Mutational analysis of a minibinder against a Clostridium CoA-binding domain-containing protein

The starting design was an 89-residue helical minibinder, modelled against a CoA-binding domain-containing protein from Clostridium.

Starting design: QLNLKKFLKAHEDFDFEGLSDKEQLEQLLSAGADFIVTTVLEEGKEITDEEQDSFFDELVKHFKDRPGFFKNISESKSLFKKIFYEEYQ

Target: MNLESIYSEEITWAVIGDILNKEKYAYKILKNFENKGYNVVGVTPYDEIDGEMKELKDIDLNIEGVNLCVSPSKGYENLFNDTNHKIKYVIAQPGARSEKIKELCKDRGIEYIEACTLVTLIKKNRI

The predicted pose of the binder on its target:
């Protein structure tokens, strides 16, 4: 399935990465999702949010899609530890990809996609 | 402007622990292509083939001492161009 079709679905996203650092792709991806009206939350292994270190499993929203913008080991850990969500899609950005993550997704029935979210969001004219 | 330092800054937290040299190189090339396409789209600039080639050459130079990277530069360049085409279409 191509990324444009996936981003036309009405689902809730998590962006996992250094979402508080303006120089990082995770920040840019999160802001593009927000500016285009998507249901999205940021998750970071680097900083506390509201006094807590939060992983994907700690997010109360019904997360259905994940954008991985962290090292493969941190992405794998976040996905592996999550037993709370019925994730449909994992979109792995450059630098976040691994065969271990692909295998984990396959074992769980998650569609694993290696694609550039920022390029797709910039081209998409969702108001 | 295609700027290697800006690219490296955006990806300075790359941690390839546990990945093969092939996996690391493929992700590096994908990130480079993504940087070019994002620059074109965000800045409204066109990037010529010469500028793309220059950026690739700088990438090769920067990683010249990394064992296992760029053993076949021509093959790596072809992959880089293929990724760019696929992302930009």
């Amino acid at each position: 399935m191509n990324l444009e079709s996936i981003y036309s679905e009405e689902i809730t996203w998590a962006v996992i990465g250094d979402i508080l650092n303006k120089e990082k792709y995770a920040y840019k991806i999160l802001k593009n999702f927000e500016n285009k009206g998507y249901n999205v939350v940021g998750v970071t292994p680097y900083d506390e949010i509201d006094g807590e270190m939060k992983e994907l499993k700690d997010i109360d929203l019904n997360i259905e899609g994940v954008n991985l913008c962290v090292s493969p080991s941190k992405g794998y850990e976040n996905l592996f530890n999550d037993t709370n969500h019925k994730i449909k899609y994992v979109i792995a950005q450059p630098g976040a990809r691994s065969e271990k993550i692909k295998e984990l997704c396959k074992d769980r029935g998650i569609e694993y996609i290696e694609a550039c979210t920022l390029v797709t969001l910039i081209k998409k004219n969702r108001i | 402007q295609l700027n290697l330092k800006k690219f490296l800054k955006a990806h300075e937290d790359f941690d390839f622990e546990g990945l093969s040299d092939k996996e690391q190189l493929e992700q590096l090339l994908s990130a480079g292509a993504d940087f070019i396409v994002t620059t074109v789209l965000e800045e409204g600039k066109e990037i010529t083939d010469e500028e793309q080639d220059s950026f690739f050459d700088e990438l090769v130079k920067h990683f010249k001492d990394r064992p296992g990277f760029f053993k076949n530069i021509s093959e790596s360049k072809s992959l880089f161009k293929k990724i760019f085409y696929e992302e930009y279409q």

The binder sat on the target mainly through its first two helices and their connecting loop. Binder K9, H11 and E12 met target K24 and Y25, while binder F14 and F16 rested on the target's P94–R97 loop. Helix 2 ran from that loop past target C116 to a helix bearing L118, V119, I122 and K123. All structures and binding effects here are computed and would have to be checked by experiment.

The first mutant, D34Y, replaced a helix 2 aspartate lying against target C116. Computed binding was essentially unchanged, and the starting design remained the parent sequence. The tyrosine reached target Y25, P94, C116 and V119, but packing lost elsewhere along helix 2 may have offset this wider coverage.

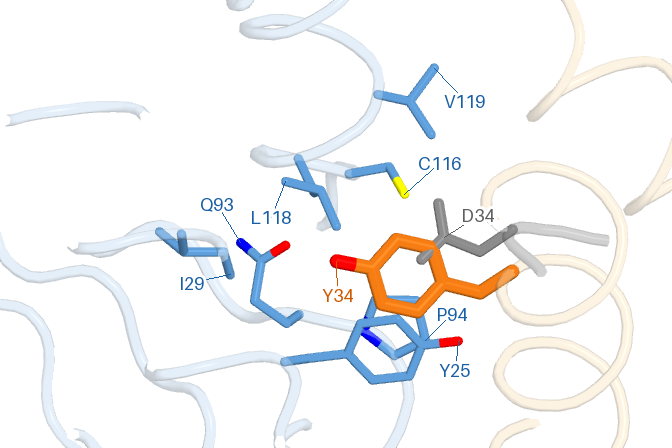
D34Y near target Y25, P94, C116 and V119, with the old side chain gray, the new one orange and target residues blue. These views use one predicted model apiece and draw its polar contacts as dashes; only those that persist from model to model count as bonds in the text.

Q27N shortened a helix 2 side chain that hydrogen-bonded to the backbone of target G95, A96 and R97. The mutant was a far better predicted binder and became the parent sequence. Asparagine kept those bonds, while binder L19, E23 and D34 gained contacts with target P72, the E99 backbone and P94, respectively. The shorter amide probably let the helix settle closer.

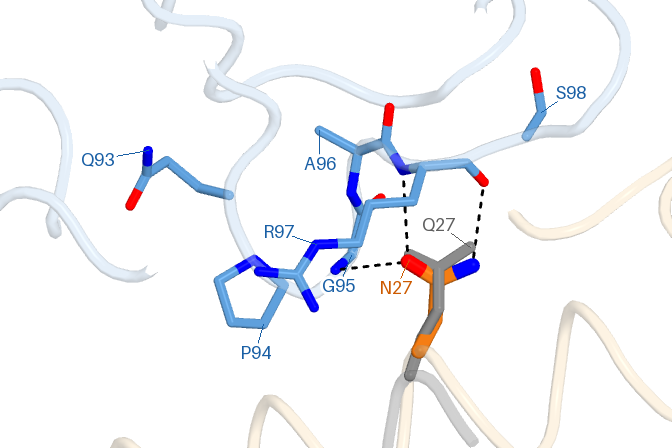
Q27N beside target G95, A96 and R97.

A10M lengthened a helix 1 residue touching target Y25. By the model, the mutant was about as likely to bind as the parent sequence, and it was set aside. Methionine lay on the same ring without finding another partner.

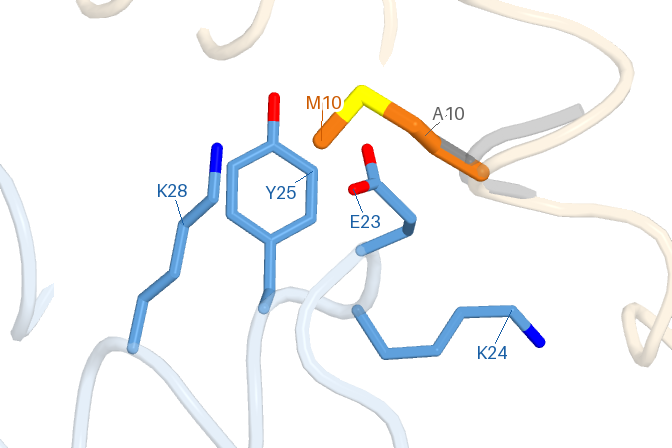
A10M near target K24, Y25 and K28.

A31M+Q89N changed a helix 2 alanine that grazed target P94 and the C-terminal residue, which grazed target K123. Computed binding went up, and both mutations were carried forward. M31 covered target P94 and G95, and binder D13 and F14 gained contacts with target S71, although binder N27 lost its bond to target A96. Because N89 stayed peripheral, methionine filling space over the loop is the likelier cause, but neither mutation was tested alone.

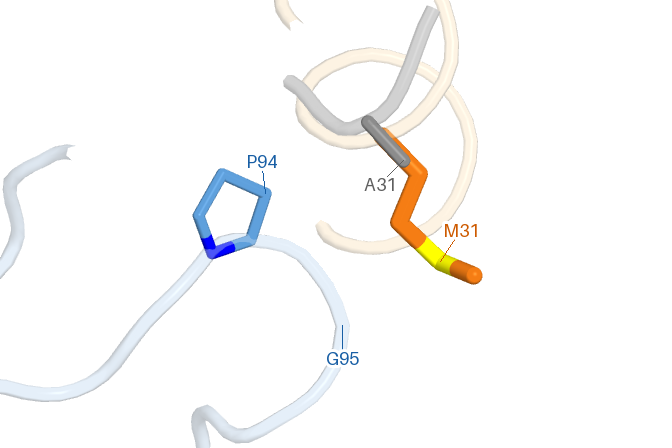
A31M beside target P94 and G95.

D13E+L41I+E42Q altered a loop aspartate contacting target K24, Y46 and S71, a helix 2 leucine on target V119, I122 and K123, and a glutamate paired with target K28. No appreciable change in affinity was expected, and the parent sequence stood. E13 kept the salt bridge to target K24, I41 touched only target I122, and Q42 gave up the ion pair. The lost contacts may have mattered little.

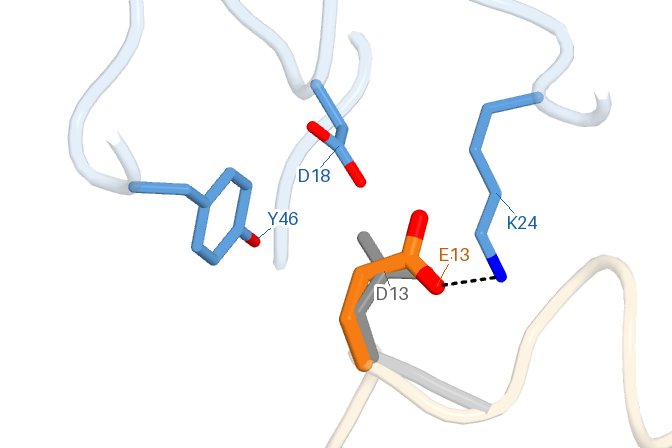
D13E among target D18, K24 and Y46.

In F14S+L19W+E23H, the original loop phenylalanine lay against target C69, V70, S71, G95 and A96, the loop leucine against target P72 and S98, and the helix 2 glutamate against target E99. This mutant was far less likely to bind, by the model. S14 had no lasting contact, W19 kept only target P72, and H23 left target E99. Removing the phenyl ring plausibly hurt, though the other mutations could also have contributed.

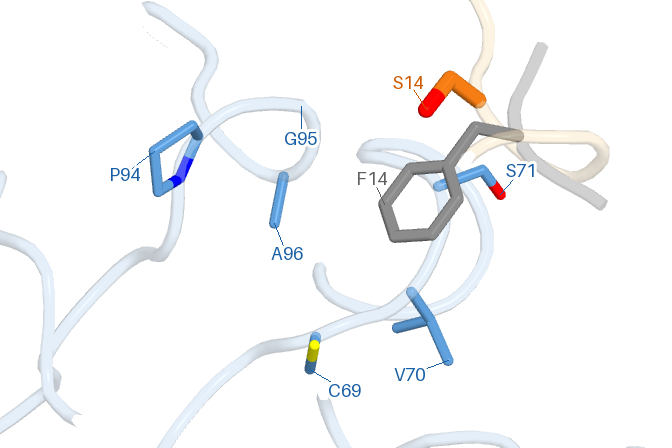
F14S with target C69, V70, S71, G95 and A96.

A10P+N27Q+F35Y restored glutamine opposite the target's G95–R97 backbone and changed two residues near target Y25, where binder A10 packed and F35 only brushed. Computed binding went down. Q27 still bonded to the backbone and P10 gained a backbone hydrogen bond with target K24, but binder E12, D13 and F14 each lost a contact. The longer amide fits the earlier result at this position, and proline may also have strained helix 1.

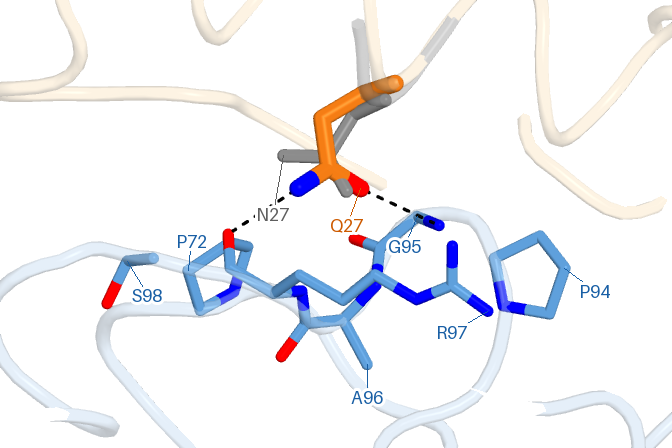
N27Q beside target G95, A96 and R97.

A10M+E12S+K45I changed the alanine on target Y25, a loop glutamate salt-bridged to target K24, and a loop lysine without a regular target partner. The combination was expected to enhance affinity and became the parent sequence. M10 stayed on target Y25, S12 hydrogen-bonded to target K24, and I45 made no lasting contact. Since A10M alone had been neutral, the gain may have involved the other mutations or their combination; the contacts do not explain it.

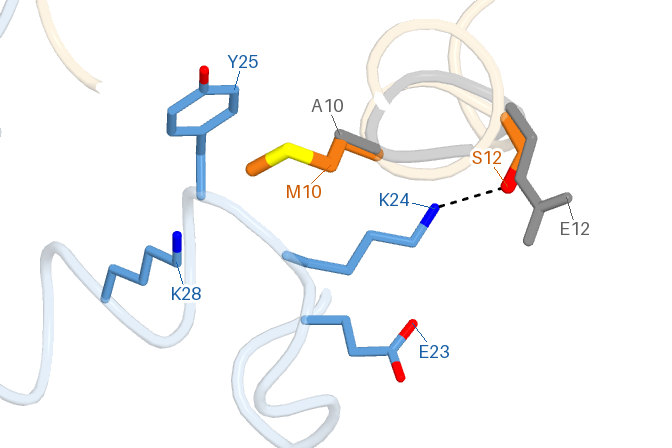
A10M+E12S near target K24, Y25 and K28.

S12I+F14L+Y88K replaced the serine bonded to target K24, the phenylalanine between the target's C69–S71 and G95–A96 segments, and a helix 4 tyrosine with a backbone bond to target K123. The result was a poorer predicted binder. K88 kept its bond, but the loop rearranged: I12 occupied much of the phenylalanine's site, L14 fell out of contact, and binder D13 lost target K24 and S71. Isoleucine was apparently an imperfect substitute for the ring.

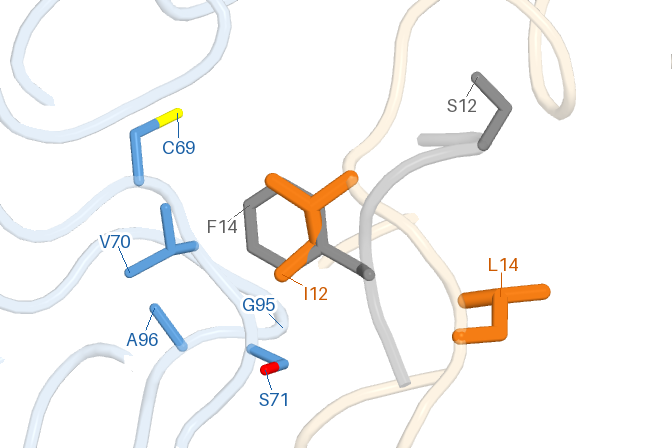
S12I+F14L near target C69, V70, G95 and A96, with the old binder superposed on the new pose.

M10L+L19H exchanged the methionine on target Y25 and the leucine on target P72 and S98. Computed binding went down sharply. L10 retained its partner, whereas H19 kept only target P72, and binder D13 and F14 lost target S71 and C69, respectively. A polar ring at position 19 may have unsettled the loop, although its effect was not isolated.

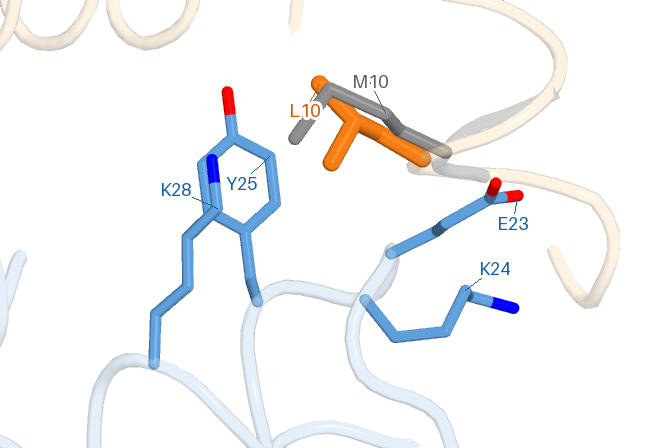
M10L near target K24, Y25 and K28.

M10S+N27E+L28F altered the methionine on target Y25, the asparagine then bonded to target G95, A96 and R97, and a helix 2 leucine with no consistent target contact. By the model, the mutant was much less likely to bind. It could not be placed reliably, so its contacts are unknown. Glutamate is longer than asparagine and cannot donate hydrogen bonds, which may suit this backbone site poorly.

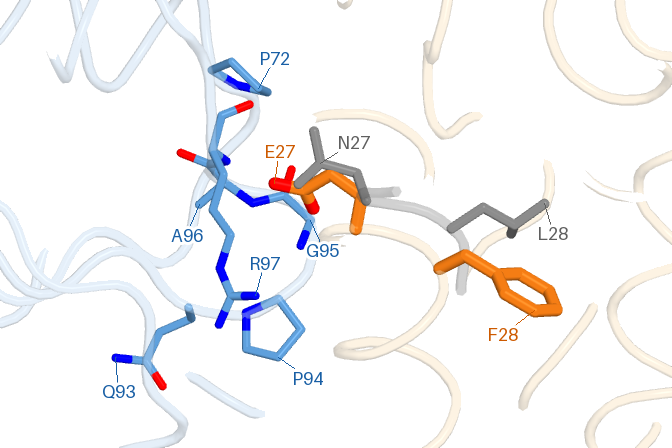
N27E+L28F near target P94, G95, A96 and R97, with the mutant superposed on the pose of the parent sequence.

F14A+T38F removed the ring lying between the target loops and replaced a helix 2 threonine that bonded to target Y25 and touched L118. The pair was expected to reduce affinity. F38 spread over target Y25, K28, L118 and I122, but lacked the hydrogen bond, and A14 made no stable contact. The added packing seemingly could not repay those losses.

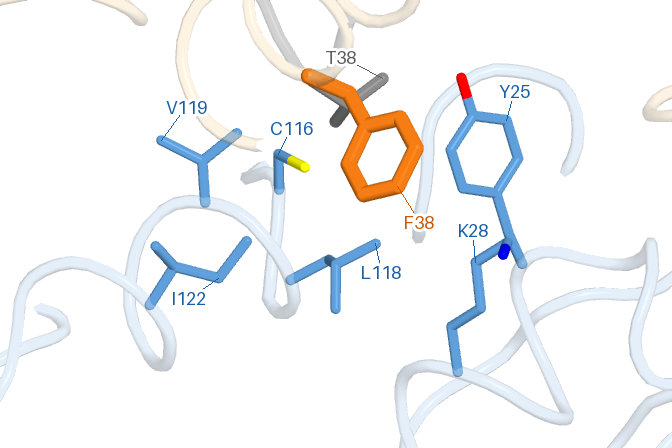
T38F among target Y25, K28, L118 and I122.

L19F changed only the loop leucine resting on target P72 and S98. It gave a far poorer predicted binder. Phenylalanine kept both partners and added target S73, yet binder D13 lost its bond to target S71 and binder F14 lost target C69 and A96. The bulkier ring probably displaced the loop, which would also fit the tryptophan and histidine mutants.

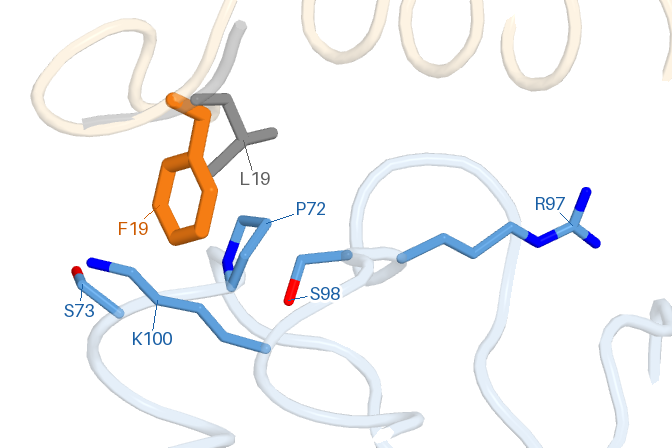
L19F beside target P72, S73 and S98.

N27M+M31S replaced the asparagine bonded to the target's G95–R97 backbone and the methionine covering target P94 and G95. Computed binding dropped steeply. M27 touched target P72 and G95 without hydrogen bonds, while S31 traded packing for a bond to the target G95 backbone. Exchanging polar and nonpolar roles probably mismatched one or both sites.

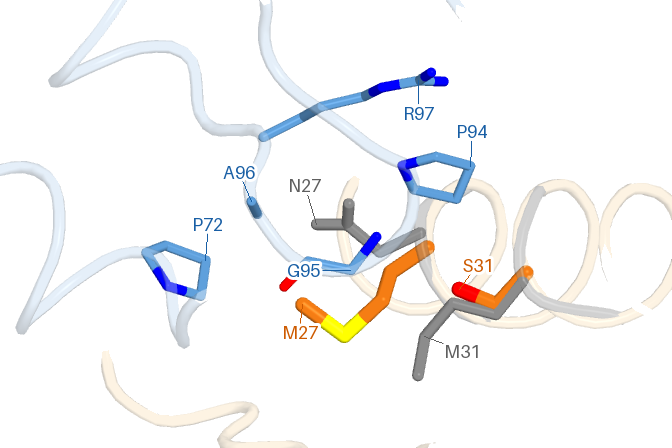
N27M+M31S with target P72, P94, G95 and R97.

M10R+N27M combined the same replacement of the backbone-bonding asparagine with a change to the methionine on target Y25. It was expected to reduce affinity greatly. M27 touched only target G95, and binder S30 lost target P94 and R97. R10 bonded to target Y25 but approached the positive charge of target K28. Loss of the amide, shared with the preceding mutant, is a likely cause, perhaps compounded by repulsion.

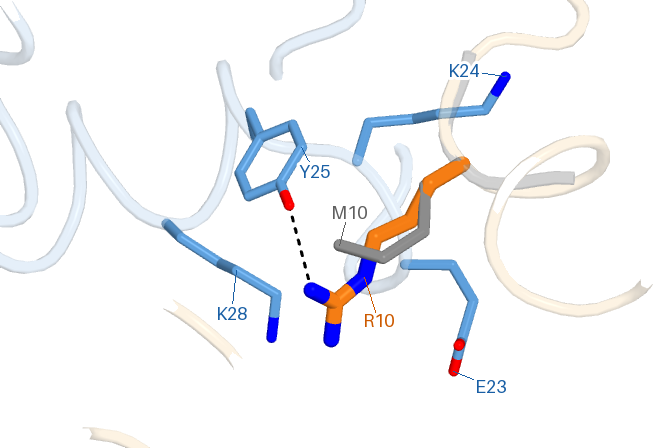
M10R near target K24, Y25 and K28.

F14V+E42Y changed the phenylalanine between the target loops and the helix 2 glutamate paired with target K28. The mutant was less likely to bind, by the model. V14 only skimmed target S71 and G95, and Y42 exchanged the salt bridge for packing on target L118 and I122. Since an earlier mutant had tolerated losing that bridge, the undersized valine is the more probable cause.

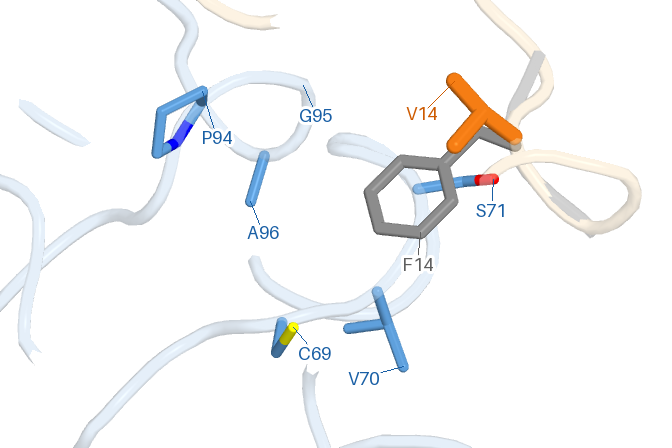
F14V with target C69, V70, S71, G95 and A96.

D34N neutralized the helix 2 aspartate lying on target P94 and C116. Computed binding held about level, and the parent sequence was retained. Asparagine touched the same residues, suggesting, as did D34Y, that this position did not need a charge.

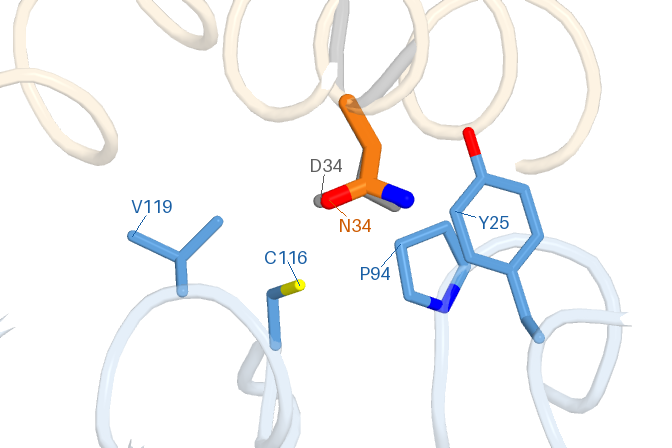
D34N near target Y25, P94, C116 and V119.

N27E+M31L+E42D altered the helix 2 residues engaging the target's G95–R97 backbone, P94 and G95, and K28, respectively. The mutant was a much poorer predicted binder. E27 and L31 kept their partners, but D42 lost the salt bridge, binder S30 lost its bond to target R97, and binder T38 no longer packed against target Y25 and L118. A longer, charged residue at position 27 may have shifted the helix, though the mutations were not separated.

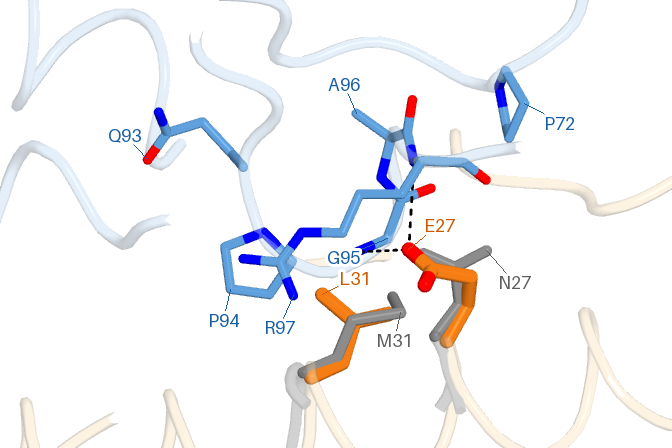
N27E+M31L beside target P94, G95, A96 and R97.

The best design overall was A10M+E12S+Q27N+A31M+K45I+Q89N, a far better predicted binder than the starting design, with a confidently modelled interface.

Final sequence: QLNLKKFLKMHSDFDFEGLSDKEQLENLLSMGADFIVTTVLEEGIEITDEEQDSFFDELVKHFKDRPGFFKNISESKSLFKKIFYEEYN

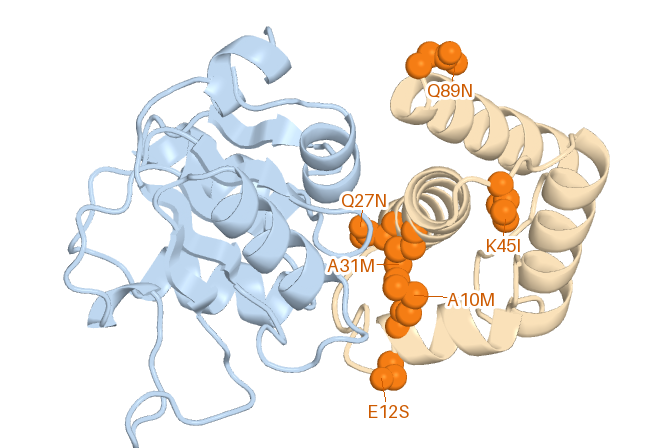
The final complex, with the target pale blue, the binder pale orange and side chains that differ from the start as orange spheres.

The predictions favor a binder fitted closely to the target's C69–P72 and P94–S98 loops. The clearest preferences, each supported by a single mutation, are asparagine at binder position 27, offering a short neutral amide to the target G95–R97 backbone, and leucine at 19, against target P72 and S98. Combined mutations also point to phenylalanine at 14, between the loops, and methionine at 31, over target P94 and G95. Methionine at 10 and serine at 12 are compatible with target Y25 and K24, though their individual value is uncertain. Binder position 34 appears tolerant, as do 13, 41 and 42 for the conservative set tried together.

The predictions disfavor aromatic rings at binder position 19, smaller side chains at 14, and longer residues at 27, whether amide, acidic or hydrophobic. They also argue against adding local contacts at the cost of pulling binder D13 and F14 away from the target loops.